User: The target is the 2Fe-2S iron-sulfur cluster-binding protein from unclassified Microbulbifer, and the binder is an antibody Fv. Structures and outcomes alike are the output of a structure prediction model; nobody has measured binding.
Target sequence: MEIQVKTREGESQSIEVESGSNLMQVLSEDFDVAGTCGGSASCGTCHIYLNATWTQILGEQTEDESYMLEALADMVEVRPGSRLACQITLCEEHCGLQLELAPEV
Starting binder, the first baseline: VH: QVQLQQSGAELVRPGTSVKVSCKASGYTSDKYFMQWIKQRPGQGLEWIGVIYFFSGKSDYNANFKGKATLTADKSSSIVYMQLSSLTSDDSAVYFCARPKDQIESYLDYWGQGTTLTVSS VL: DVVMTQTPLSLPVSLGDQASISCSSSQSEDEYLLFPDYHWYLQKPGQSPKLLIYKVSNRASGVPDRFSGSGSGTYFTLKISRVEAEDLGVYFCSQSDSYRNTFGGGTKLEIK

Predicted complex (target, then binder):
């Protein structure tokens, strides 16, 4: 399946991904996403932006994700479409996912 | 070749509901987005919302939340739009439309339109 | 919110004239666009809209080269070098972002 990533430099790139993959792991392979916390929603290095459509399709933030994003708001812009990629497991319904990497913290 | 065939014209009373269908044919993937567009007589185009056919998940223009409900039937390759609590403001032509490329949002394919007339 | 403002609303022409239609976009501060793109559609009387130009300047399949699109930032123009009878109808610009579309109010291209 294919997803689109807008880099921190503003460039768009499509990548092929497998259903069942963790989005942070996918992003760490091809982009500058550190994944420091190992997927525990505790460090914010996998912060991404979604638009309104993909926010609705991907569903609600986890409780830990919400707390971490609230903490990040002092350091980077947090939007209604902010997510932590480590909290997203890709599946077939995510084909065509569009996201932007948030600034590093 | 992709074709979008919509259900026929509807003449209904205020306060009722109506369900409009859009059948996609000639497409080999069920991983596509279908958008719905309203056009009142002599007026412009208004985006209603989108449904991802594969999952049935949808997103709506705020003006249509509570008015429109999008659903998908995978067995028949049909997307439905239900309009509730109909008023004369809902009288319009309704189009289903979709991109050729599932990662794009511009609308290559359009249904023929379904005319809805709400009158007492 | 995204608003597409299209001018003129009505454009009377003689066959063979050049025609130019403009569109601008604006958005509220709380609207976050990721992959915004800009397009043009033609709706002939009694028909569904048809894609003419996608991503500012790319002609859709089967669209004659007398149609050209240009623009940057928030301002976009559709030009028809020599209007033919089959070009008459209502032209809509649109902005798309992730399966959402916002349309301009339309420009009716009609014979003087």
């Amino acid at each position: 399946m294919e997803i689109q990533v807008k880099t921190r430099e503003g460039e768009s790139q499509s990548i092929e991904v497998e259903s069942g993959s963790n989005l942070m792991q996918v992003l760490s392979e091809d982009f500058d996403v550190a994944g420091t916390c190992g997927g525990s929603a505790s460090c914010g290095t996998c912060h991404i932006y979604l638009n309104a459509t993909w926010t609705q399709i991907l569903g609600e933030q986890t409780e830990d994700e919400s707390y971490m994003l609230e903490a990040l708001a002092d350091m980077v812009e947090v939007r209604p479409g902010s997510r932590l990629a480590c909290q997203i497991t890709l599946c077939e319904e995510h084909c065509g996912l569009q996201l932007e990497l948030a600034p590093e913290v | 070749q992709v074709q979008l065939q919509q259900s026929g014209a509807e003449l209904v009373r205020p306060g009722t509901s109506v369900k409009v269908s859009c059948k996609a044919s000639g497409y080999t993937s069920d991983k596509y987005f279908m958008q719905w567009i309203k056009q009142r007589p002599g007026q412009g185009l208004e985006w209603i919302g989108v449904i991802y056919f594969f999952s049935g998940k949808s997103d709506y223009n705020a003006n249509f939340k509570g008015k429109a409900t999008l659903t998908a039937d995978k067995s028949s390759s049909i997307v439905y739009m239900q309009l509730s609590s109909l008023t004369s403001d809902d009288s319009a032509v309704y189009f289903c439309a979709r991109p050729k490329d599932q990662i794009e949002s511009y609308l290559d394919y359009w249904g023929q339109g379904t005319t809805l007339t709400v009158s007492s | 919110d995204v608003v597409m403002t299209q001018t003129p609303l009505s454009l009377p022409v003689s066959l063979g004239d050049q025609a130019s239609i403009s569109c601008s976009s604006s958005q509220s501060e709380d609207e976050y666009l990721l992959f915004p793109d800009y397009h043009w559609y033609l709706q002939k009387p009694g028909q569904s809209p048809k894609l003419l130009i996608y991503k500012v300047s790319n002609r859709a399949s089967g669209v004659p080269d007398r149609f050209s699109g240009s623009g940057s930032g928030t301002y976009f123009t559709l030009k028809i070098s020599r209007v033919e009878a089959e070009d008459l109808g209502v032209y809509f610009c649109s902005q798309s972002d992730s399966y959402r579309n916002t349309f301009g109010g339309g420009t009716k291209l009609e014979i003087k």
Is the H:Tyr52→Met/H:Ser55→Gly mutant predicted to be the better binder here?

Advisor: Binder residues carry H: or L: and count straight along each chain; residues without a prefix are the target's. Both positions are in CDR-H2. The H:Tyr52 side chain hydrogen-bonds to the backbone of Glu92 and rests on Glu93, which H:Ser55 also touches. No, predicted worse, so the baseline stays. The model settles on no reliable pose, so the new contacts are unknown. A likely factor is that methionine cannot replace tyrosine's hydroxyl hydrogen bond, though the two changes can't be separated.

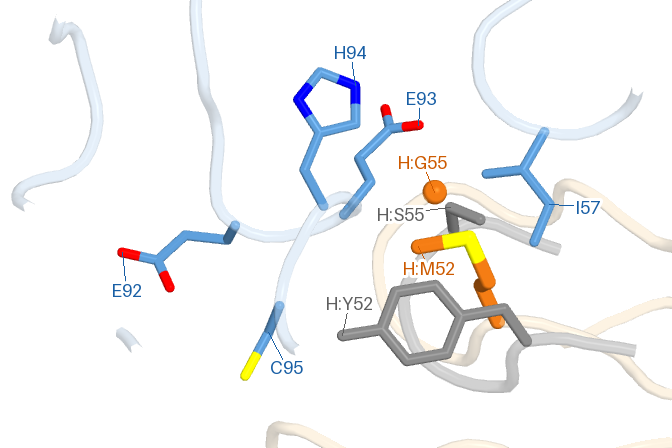
H:Tyr52→Met/H:Ser55→Gly near target Glu92, Glu93 and Cys95, with the old side chains gray, the new ones orange and the target's residues blue. Throughout, dashed lines are the polar contacts of just the one model drawn; the text follows the consensus of the predictions, so the two can differ.

User: Does H:Phe33→Gln/H:Phe54→Leu likely gain or lose affinity for the target?

Advisor: H:Phe33, in CDR-H1, lies against Trp54 and Ile57. H:Phe54, in CDR-H2, covers Glu92 and Glu93. This mutant is likely to lose affinity, and by a wide margin, so the baseline is unchanged. Again the predicted pose is too uncertain to read contacts from. Both changes remove an aromatic ring, and glutamine also puts a polar group beside Trp54, which probably suits that surface poorly. Which change costs more is unresolved.

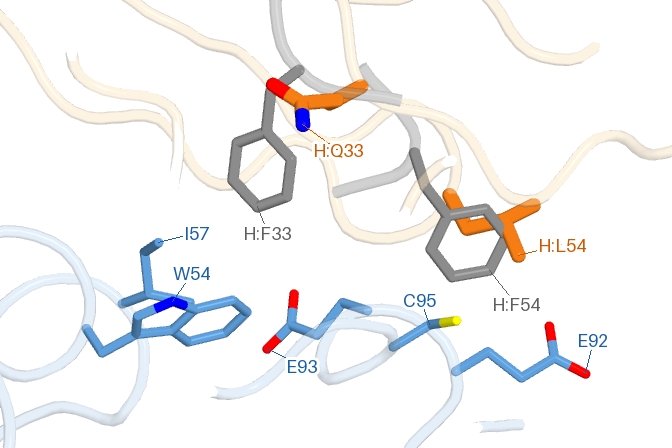
H:Phe33→Gln/H:Phe54→Leu, with target Trp54, Ile57, Glu92 and Glu93.

User: Suppose the baseline acquires H:Phe54→Arg alone. Which direction would binding move?

Advisor: The residue being replaced is the same phenylalanine that rests on Glu92 and Glu93. Downward, most likely, and far downward; the baseline stays. Charge alone would suggest the opposite, since arginine is positive and both neighbours are negative. With no dependable pose, the contacts can't explain the result. One inference is that an aromatic face matters more here than another positive charge, as H:Lys31 and H:Lys57 already form salt bridges with these glutamates.

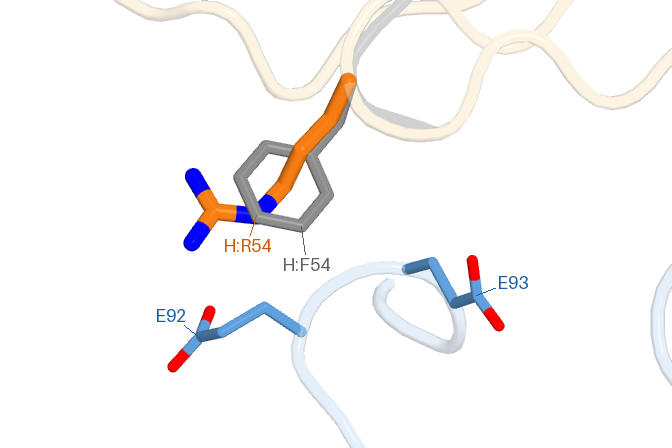
H:Phe54→Arg beside target Glu92 and Glu93.

User: How would you characterise the binding outcome of H:Phe54→Asn/H:Gln102→Gly?

Advisor: H:Phe54 is still the ring over Glu92 and Glu93, while H:Gln102, in CDR-H3, only grazes Cys95. Impaired binding, by prediction, and the baseline holds. The mutant's contacts can't be read with confidence. Asparagine is small and polar and has no ring to lay over the glutamates, which may be the problem, but the glycine change came along with it and could contribute.

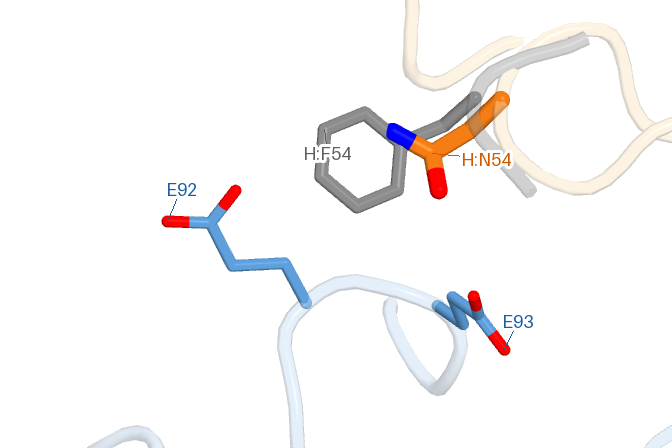
H:Phe54→Asn beside target Glu92 and Glu93.

User: Does the H:Ile103→Thr/L:Tyr99→Asn mutant hold on to the target more tightly?

Advisor: H:Ile103, in CDR-H3, sits against Gln4, and its backbone hydrogen-bonds to Gln98. L:Tyr99, in CDR-L3, rests on Trp54. Seemingly not; the predicted grip loosens badly, and the baseline stays. No trustworthy pose emerges. Threonine offers less apolar surface than isoleucine, which may hurt at H:103. What the asparagine does by itself can't be told from this pair.

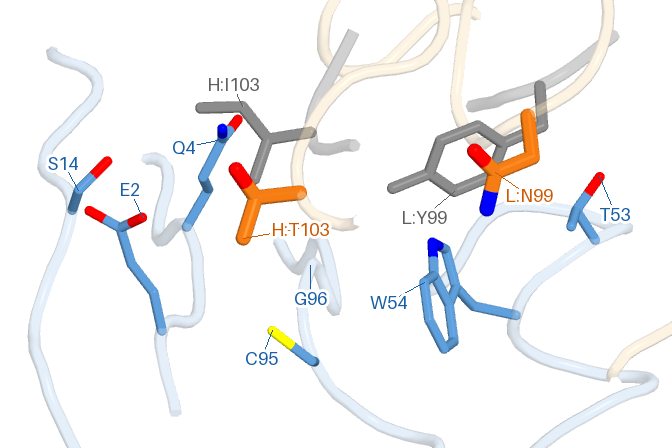
H:Ile103→Thr/L:Tyr99→Asn, with target Gln4, Trp54, Cys95 and Gly96 among the residues drawn.

User: What does H:Phe54→Tyr/L:Ser98→Gly do to binding?

Advisor: H:Phe54 covers Glu92 and Glu93. L:Ser98, in CDR-L3, hydrogen-bonds to Asn51 and Gln98 through its side chain and to Thr53 through its backbone. The pair is predicted to strengthen binding, and it becomes the new baseline. H:Tyr54 keeps both glutamate contacts, consistent with a need for an aromatic ring. L:Gly98 now makes only slight contact with Asn51 and Gln98, while L:Arg100 gains contact with Ala52. The gain can't be assigned to either change.

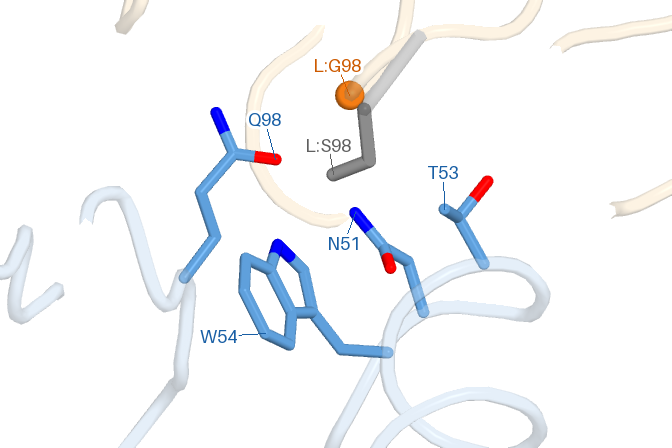
L:Ser98→Gly, with target Asn51, Thr53, Trp54 and Gln98.

User: From that baseline, is H:Val50→Leu predicted to be the better binder?

Advisor: H:Val50, in CDR-H2, has only a marginal contact with Thr53. Yes, predicted better, and the leucine is carried forward. H:Leu50 now sits firmly against Thr53. The longer apolar side chain probably fills space that valine left open, and because this is a single change, the predicted gain belongs to it.

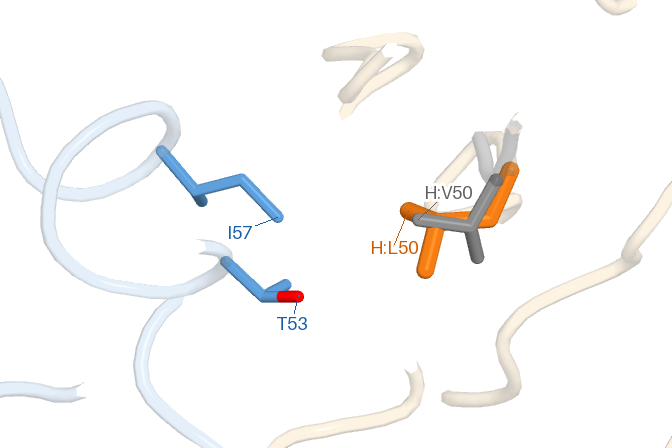
H:Val50→Leu, with target Thr53 and Ile57.

User: Is H:Gln102→Asn likely to gain or lose affinity?

Advisor: In the current baseline, H:Gln102 has no steady contact with the target. Likely neither; affinity probably holds, and the baseline is kept. The new asparagine side chain does hydrogen-bond to the backbone of Cys95. Nearby, H:Tyr52 gains contact with Ile57 and a hydrogen bond to the backbone of Glu93, and H:Ser55 gains one to Glu93 itself. The contacts don't explain why these additions bring no predicted benefit.

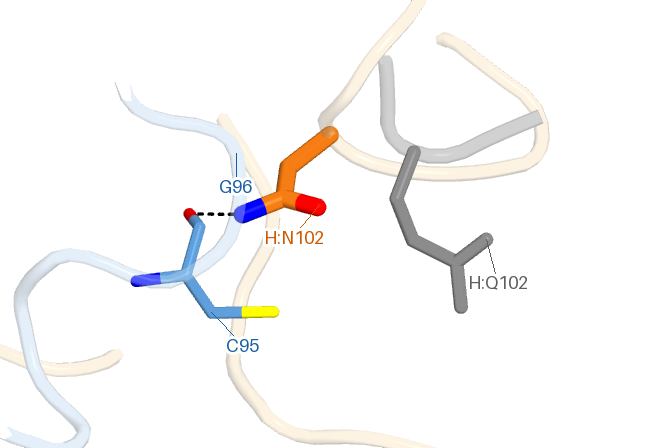
H:Gln102→Asn, with target Cys95 and Gly96.

User: If the baseline takes on H:Phe33→Tyr/H:Ile103→Leu, where does binding go?

Advisor: H:Phe33 lies on Trp54 and Ile57; H:Ile103 lightly touches Glu2, Gln4, Gly96 and Gln98. Downward, most likely, so neither change is kept. H:Tyr33 stays on Trp54 but loses Ile57, H:Leu103 shifts to Glu2, and L:Tyr99 loses its contact with Thr53. Tyrosine's added hydroxyl may fit poorly beside apolar Ile57, though the leucine could share the blame.

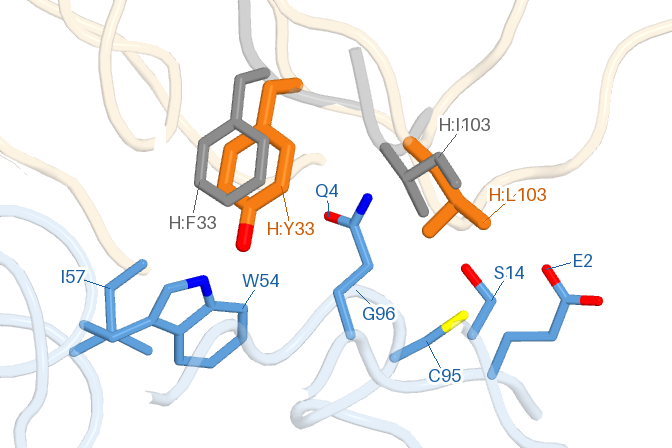
H:Phe33→Tyr/H:Ile103→Leu, with target Glu2, Gln4, Trp54 and Ile57 among the residues drawn.

User: And the binding outcome of H:Ser58→Leu/L:Gly98→Asp?

Advisor: H:Ser58, in CDR-H2, just reaches Gln56, and the backbone of L:Gly98 hydrogen-bonds to Thr53. Impaired binding is predicted, and the baseline stands. H:Leu58 does no more than the serine did. L:Asp98 actually gains contacts, resting on Asn51 and Thr53 and hydrogen-bonding to Asn51 and the backbone of Thr53. Meanwhile H:Asp59 loses contact with Gln56, and L:Leu34 with Leu99. Those losses may outweigh the gains, but the contacts don't settle it.

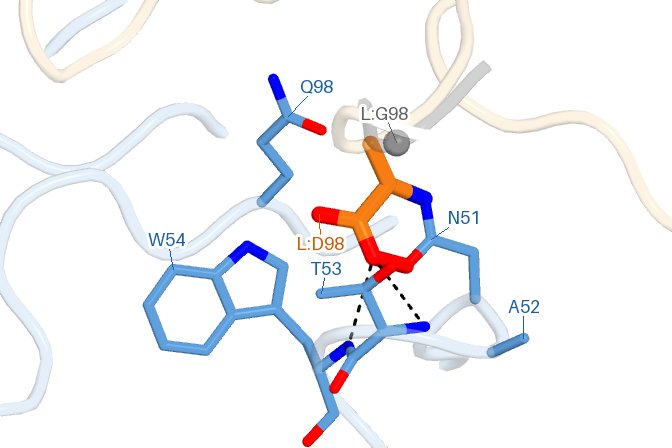
L:Gly98→Asp, with target Asn51, Ala52, Thr53 and Gln98 among the residues drawn.

User: Does the H:Ser55→Leu/L:Gly98→Ala mutant grip the target more tightly?

Advisor: H:Ser55 skims Glu93, while the backbone of L:Gly98 bonds to Thr53. Seemingly not; the predicted grip loosens, and the baseline remains. H:Leu55 presses on Glu93 and L:Ala98 moves to Asn51, but the salt bridges from H:Lys31 to Glu92 and from H:Lys57 to Glu93 both disappear, as does H:Tyr54's contact with Glu92. Losing those charge pairs is a plausible cause, whichever change triggers it.

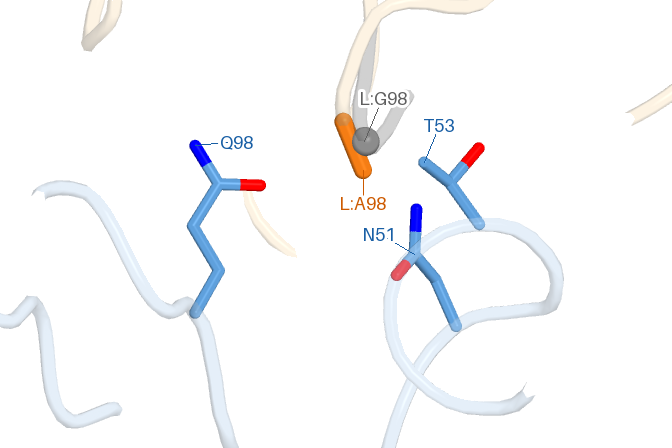
L:Gly98→Ala, with target Asn51, Thr53 and Gln98.

User: What does H:Ser58→Thr do to binding?

Advisor: H:Ser58 has its slight contact with Gln56 and nothing more. Nothing notable is predicted; binding holds steady, and the baseline is retained. H:Thr58 touches Gln56 just as lightly. H:Ser55 gains a hydrogen bond to Glu93, and H:Lys57 gains contact with the same residue, without visible benefit. The two side chains are similar in size and polarity, so a flat result is unsurprising.

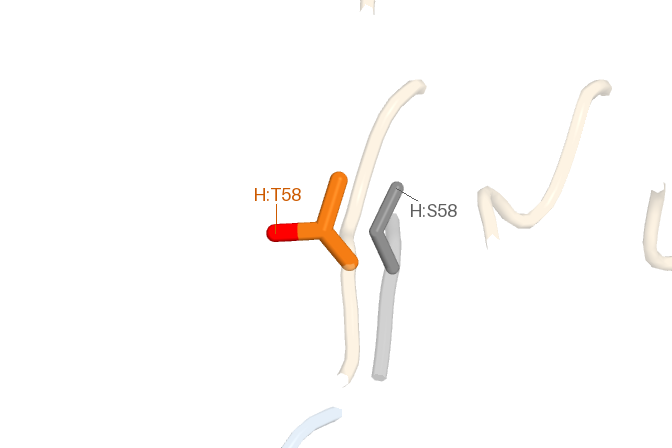
H:Ser58→Thr, with no target residue close enough to be drawn.

User: Is the L:Tyr32→Leu mutant predicted to bind better?

Advisor: L:Tyr32, in CDR-L1, lies over Arg79 and Pro80. No, predicted worse, so the tyrosine stays in the baseline. L:Leu32 keeps Arg79 but loses Pro80. Leucine has no flat aromatic ring to spread over both residues, which probably explains the loss, and here no second change confuses the reading.

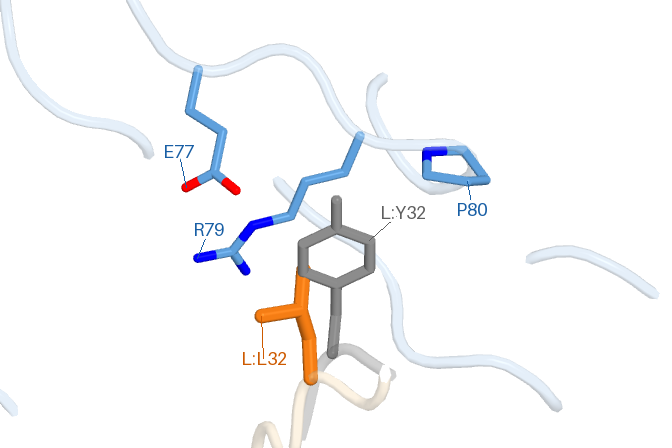
L:Tyr32→Leu, with target Glu77, Arg79 and Pro80.

User: Would H:Tyr54→Trp/L:Tyr99→Trp gain or lose affinity?

Advisor: H:Tyr54 covers Glu92 and Glu93. L:Tyr99 touches Thr53, Trp54 and Gln98, and its side chain hydrogen-bonds to the backbone of Gly96. Likely to lose affinity; the baseline is unchanged. H:Trp54 keeps only a faint contact with Glu92. L:Trp99 rests on Trp54 and Gly96 but drops the rest, and H:Asp59 loses its contact with Thr53. Tryptophan may simply be too large at H:54, though the shares of blame stay unknown.

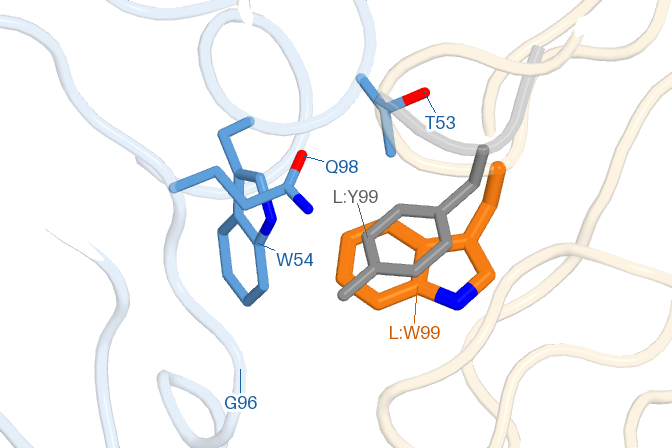
L:Tyr99→Trp, with target Thr53, Trp54, Gly96 and Gln98.

User: Give the baseline H:Leu50→His/L:Arg100→Asn. Up or down?

Advisor: H:Leu50 sits on Thr53, and L:Arg100, in CDR-L3, on Ala52. Downward, most likely, so both originals stay. H:His50 still rests on Thr53, but L:Asn100 merely brushes it, and H:Asp59 loses its hydrogen bond to Thr53 and its contacts with Thr53 and Gln56. New contacts appear elsewhere, including H:Ile103 on Glu2, without rescuing the prediction. Histidine is more polar than leucine, which may disfavour it here, but the pair can't be split.

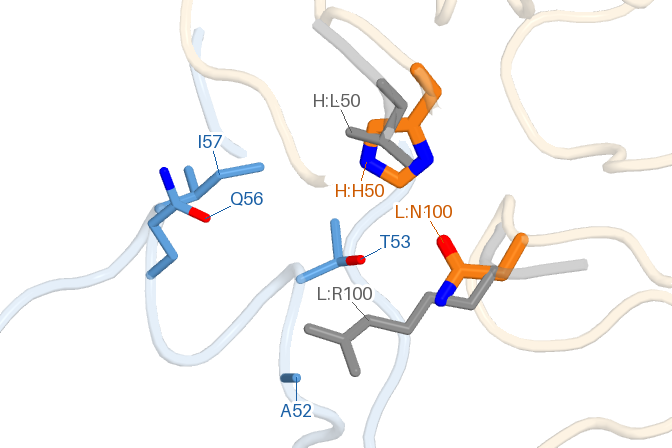
H:Leu50→His/L:Arg100→Asn, with target Ala52, Thr53, Gln56 and Ile57.

User: What is the binding outcome of H:Tyr54→Arg/H:Asp59→Gln?

Advisor: H:Tyr54 covers the two glutamates, and H:Asp59, in CDR-H2, hydrogen-bonds to Thr53 and rests on Thr53 and Gln56. Severely impaired binding is predicted, and the baseline holds. The pose is too uncertain to describe new contacts. Arginine at H:54 was also predicted far worse when tried alone, so it may account for much of this; the cost of losing H:Asp59 remains open.

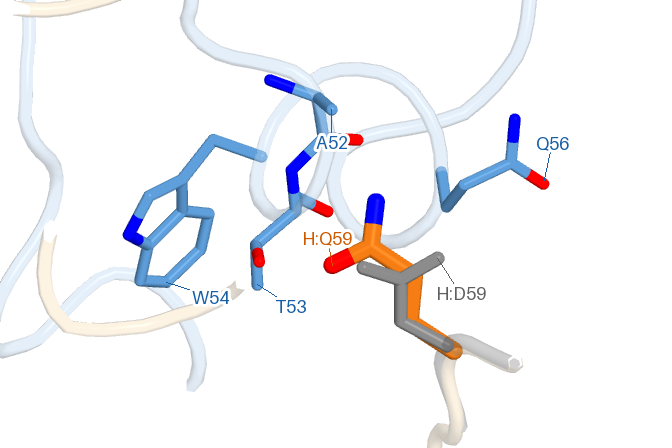
H:Asp59→Gln laid onto the earlier design's pose, with target Ala52, Thr53, Trp54 and Gln56.

User: Does H:Tyr54→Phe/L:Tyr99→Gly hold the target more tightly?

Advisor: H:Tyr54 covers Glu92 and Glu93, and L:Tyr99 touches Thr53, Trp54 and Gln98 while bonding to the backbone of Gly96. Seemingly yes, and by a large predicted margin; this becomes the baseline. H:Phe54 keeps both glutamates. L:Gly99 gives up the side-chain contacts, but its backbone hydrogen-bonds to Thr53, and L:Asp97 gains contact and a hydrogen bond with Asn51. H:Tyr52 reaches Ile57 as H:Phe33 leaves it. Without a bulky side chain at L:99, the loop may sit better, but the pair shares the credit.

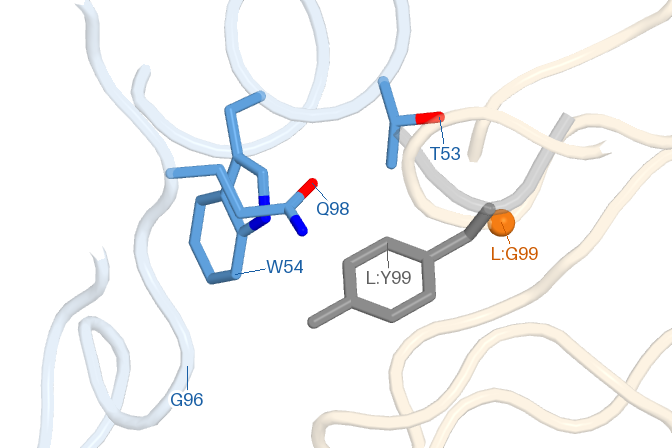
L:Tyr99→Gly, with target Thr53, Trp54, Gly96 and Gln98.

User: Which design is the overall best, and how does it differ from the start?

Advisor: It is that latest baseline, predicted far better than the start. H:54 is phenylalanine again, as it began, so the net differences are H:Val50→Leu, L:Ser98→Gly and L:Tyr99→Gly.
Final binder: VH: QVQLQQSGAELVRPGTSVKVSCKASGYTSDKYFMQWIKQRPGQGLEWIGLIYFFSGKSDYNANFKGKATLTADKSSSIVYMQLSSLTSDDSAVYFCARPKDQIESYLDYWGQGTTLTVSS VL: DVVMTQTPLSLPVSLGDQASISCSSSQSEDEYLLFPDYHWYLQKPGQSPKLLIYKVSNRASGVPDRFSGSGSGTYFTLKISRVEAEDLGVYFCSQSDGGRNTFGGGTKLEIK

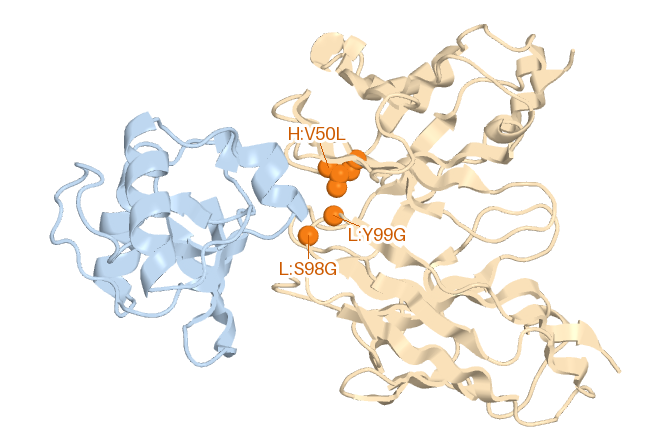
The whole final complex, target pale blue and binder pale orange, with the side chains that differ from the start as orange spheres.

User: So what does this target want from a binder?

Advisor: The predictions favor an aromatic side chain at H:54 over Glu92 and Glu93. Phenylalanine and tyrosine both appear in improved designs, arginine fails even alone, and leucine, asparagine and tryptophan appear only in worse pairs. Keep H:Lys31 and H:Lys57 to pair with those glutamates; neither was varied, but the mutant that lost both salt bridges did worse.

Around Thr53 and Trp54, they favor leucine at H:50, a gain seen in isolation, and phenylalanine at H:33. H:Asp59 is best kept for its hydrogen bond to Thr53, though its own value was never isolated. At the other edge, L:Tyr32 should stay aromatic to cover Arg79 and Pro80.

In CDR-L3, glycine at L:98 and L:99 accompanies the improvements, leaving backbone hydrogen bonds and L:Asp97 to do the work. That advice is less certain, because every change there came with another. H:58 and H:102 tolerate the conservative swaps tried alone, so they offer little leverage. Above all, avoid trading the ring at H:54 for charge, and don't count contacts as proof: several mutants gained some without any predicted benefit.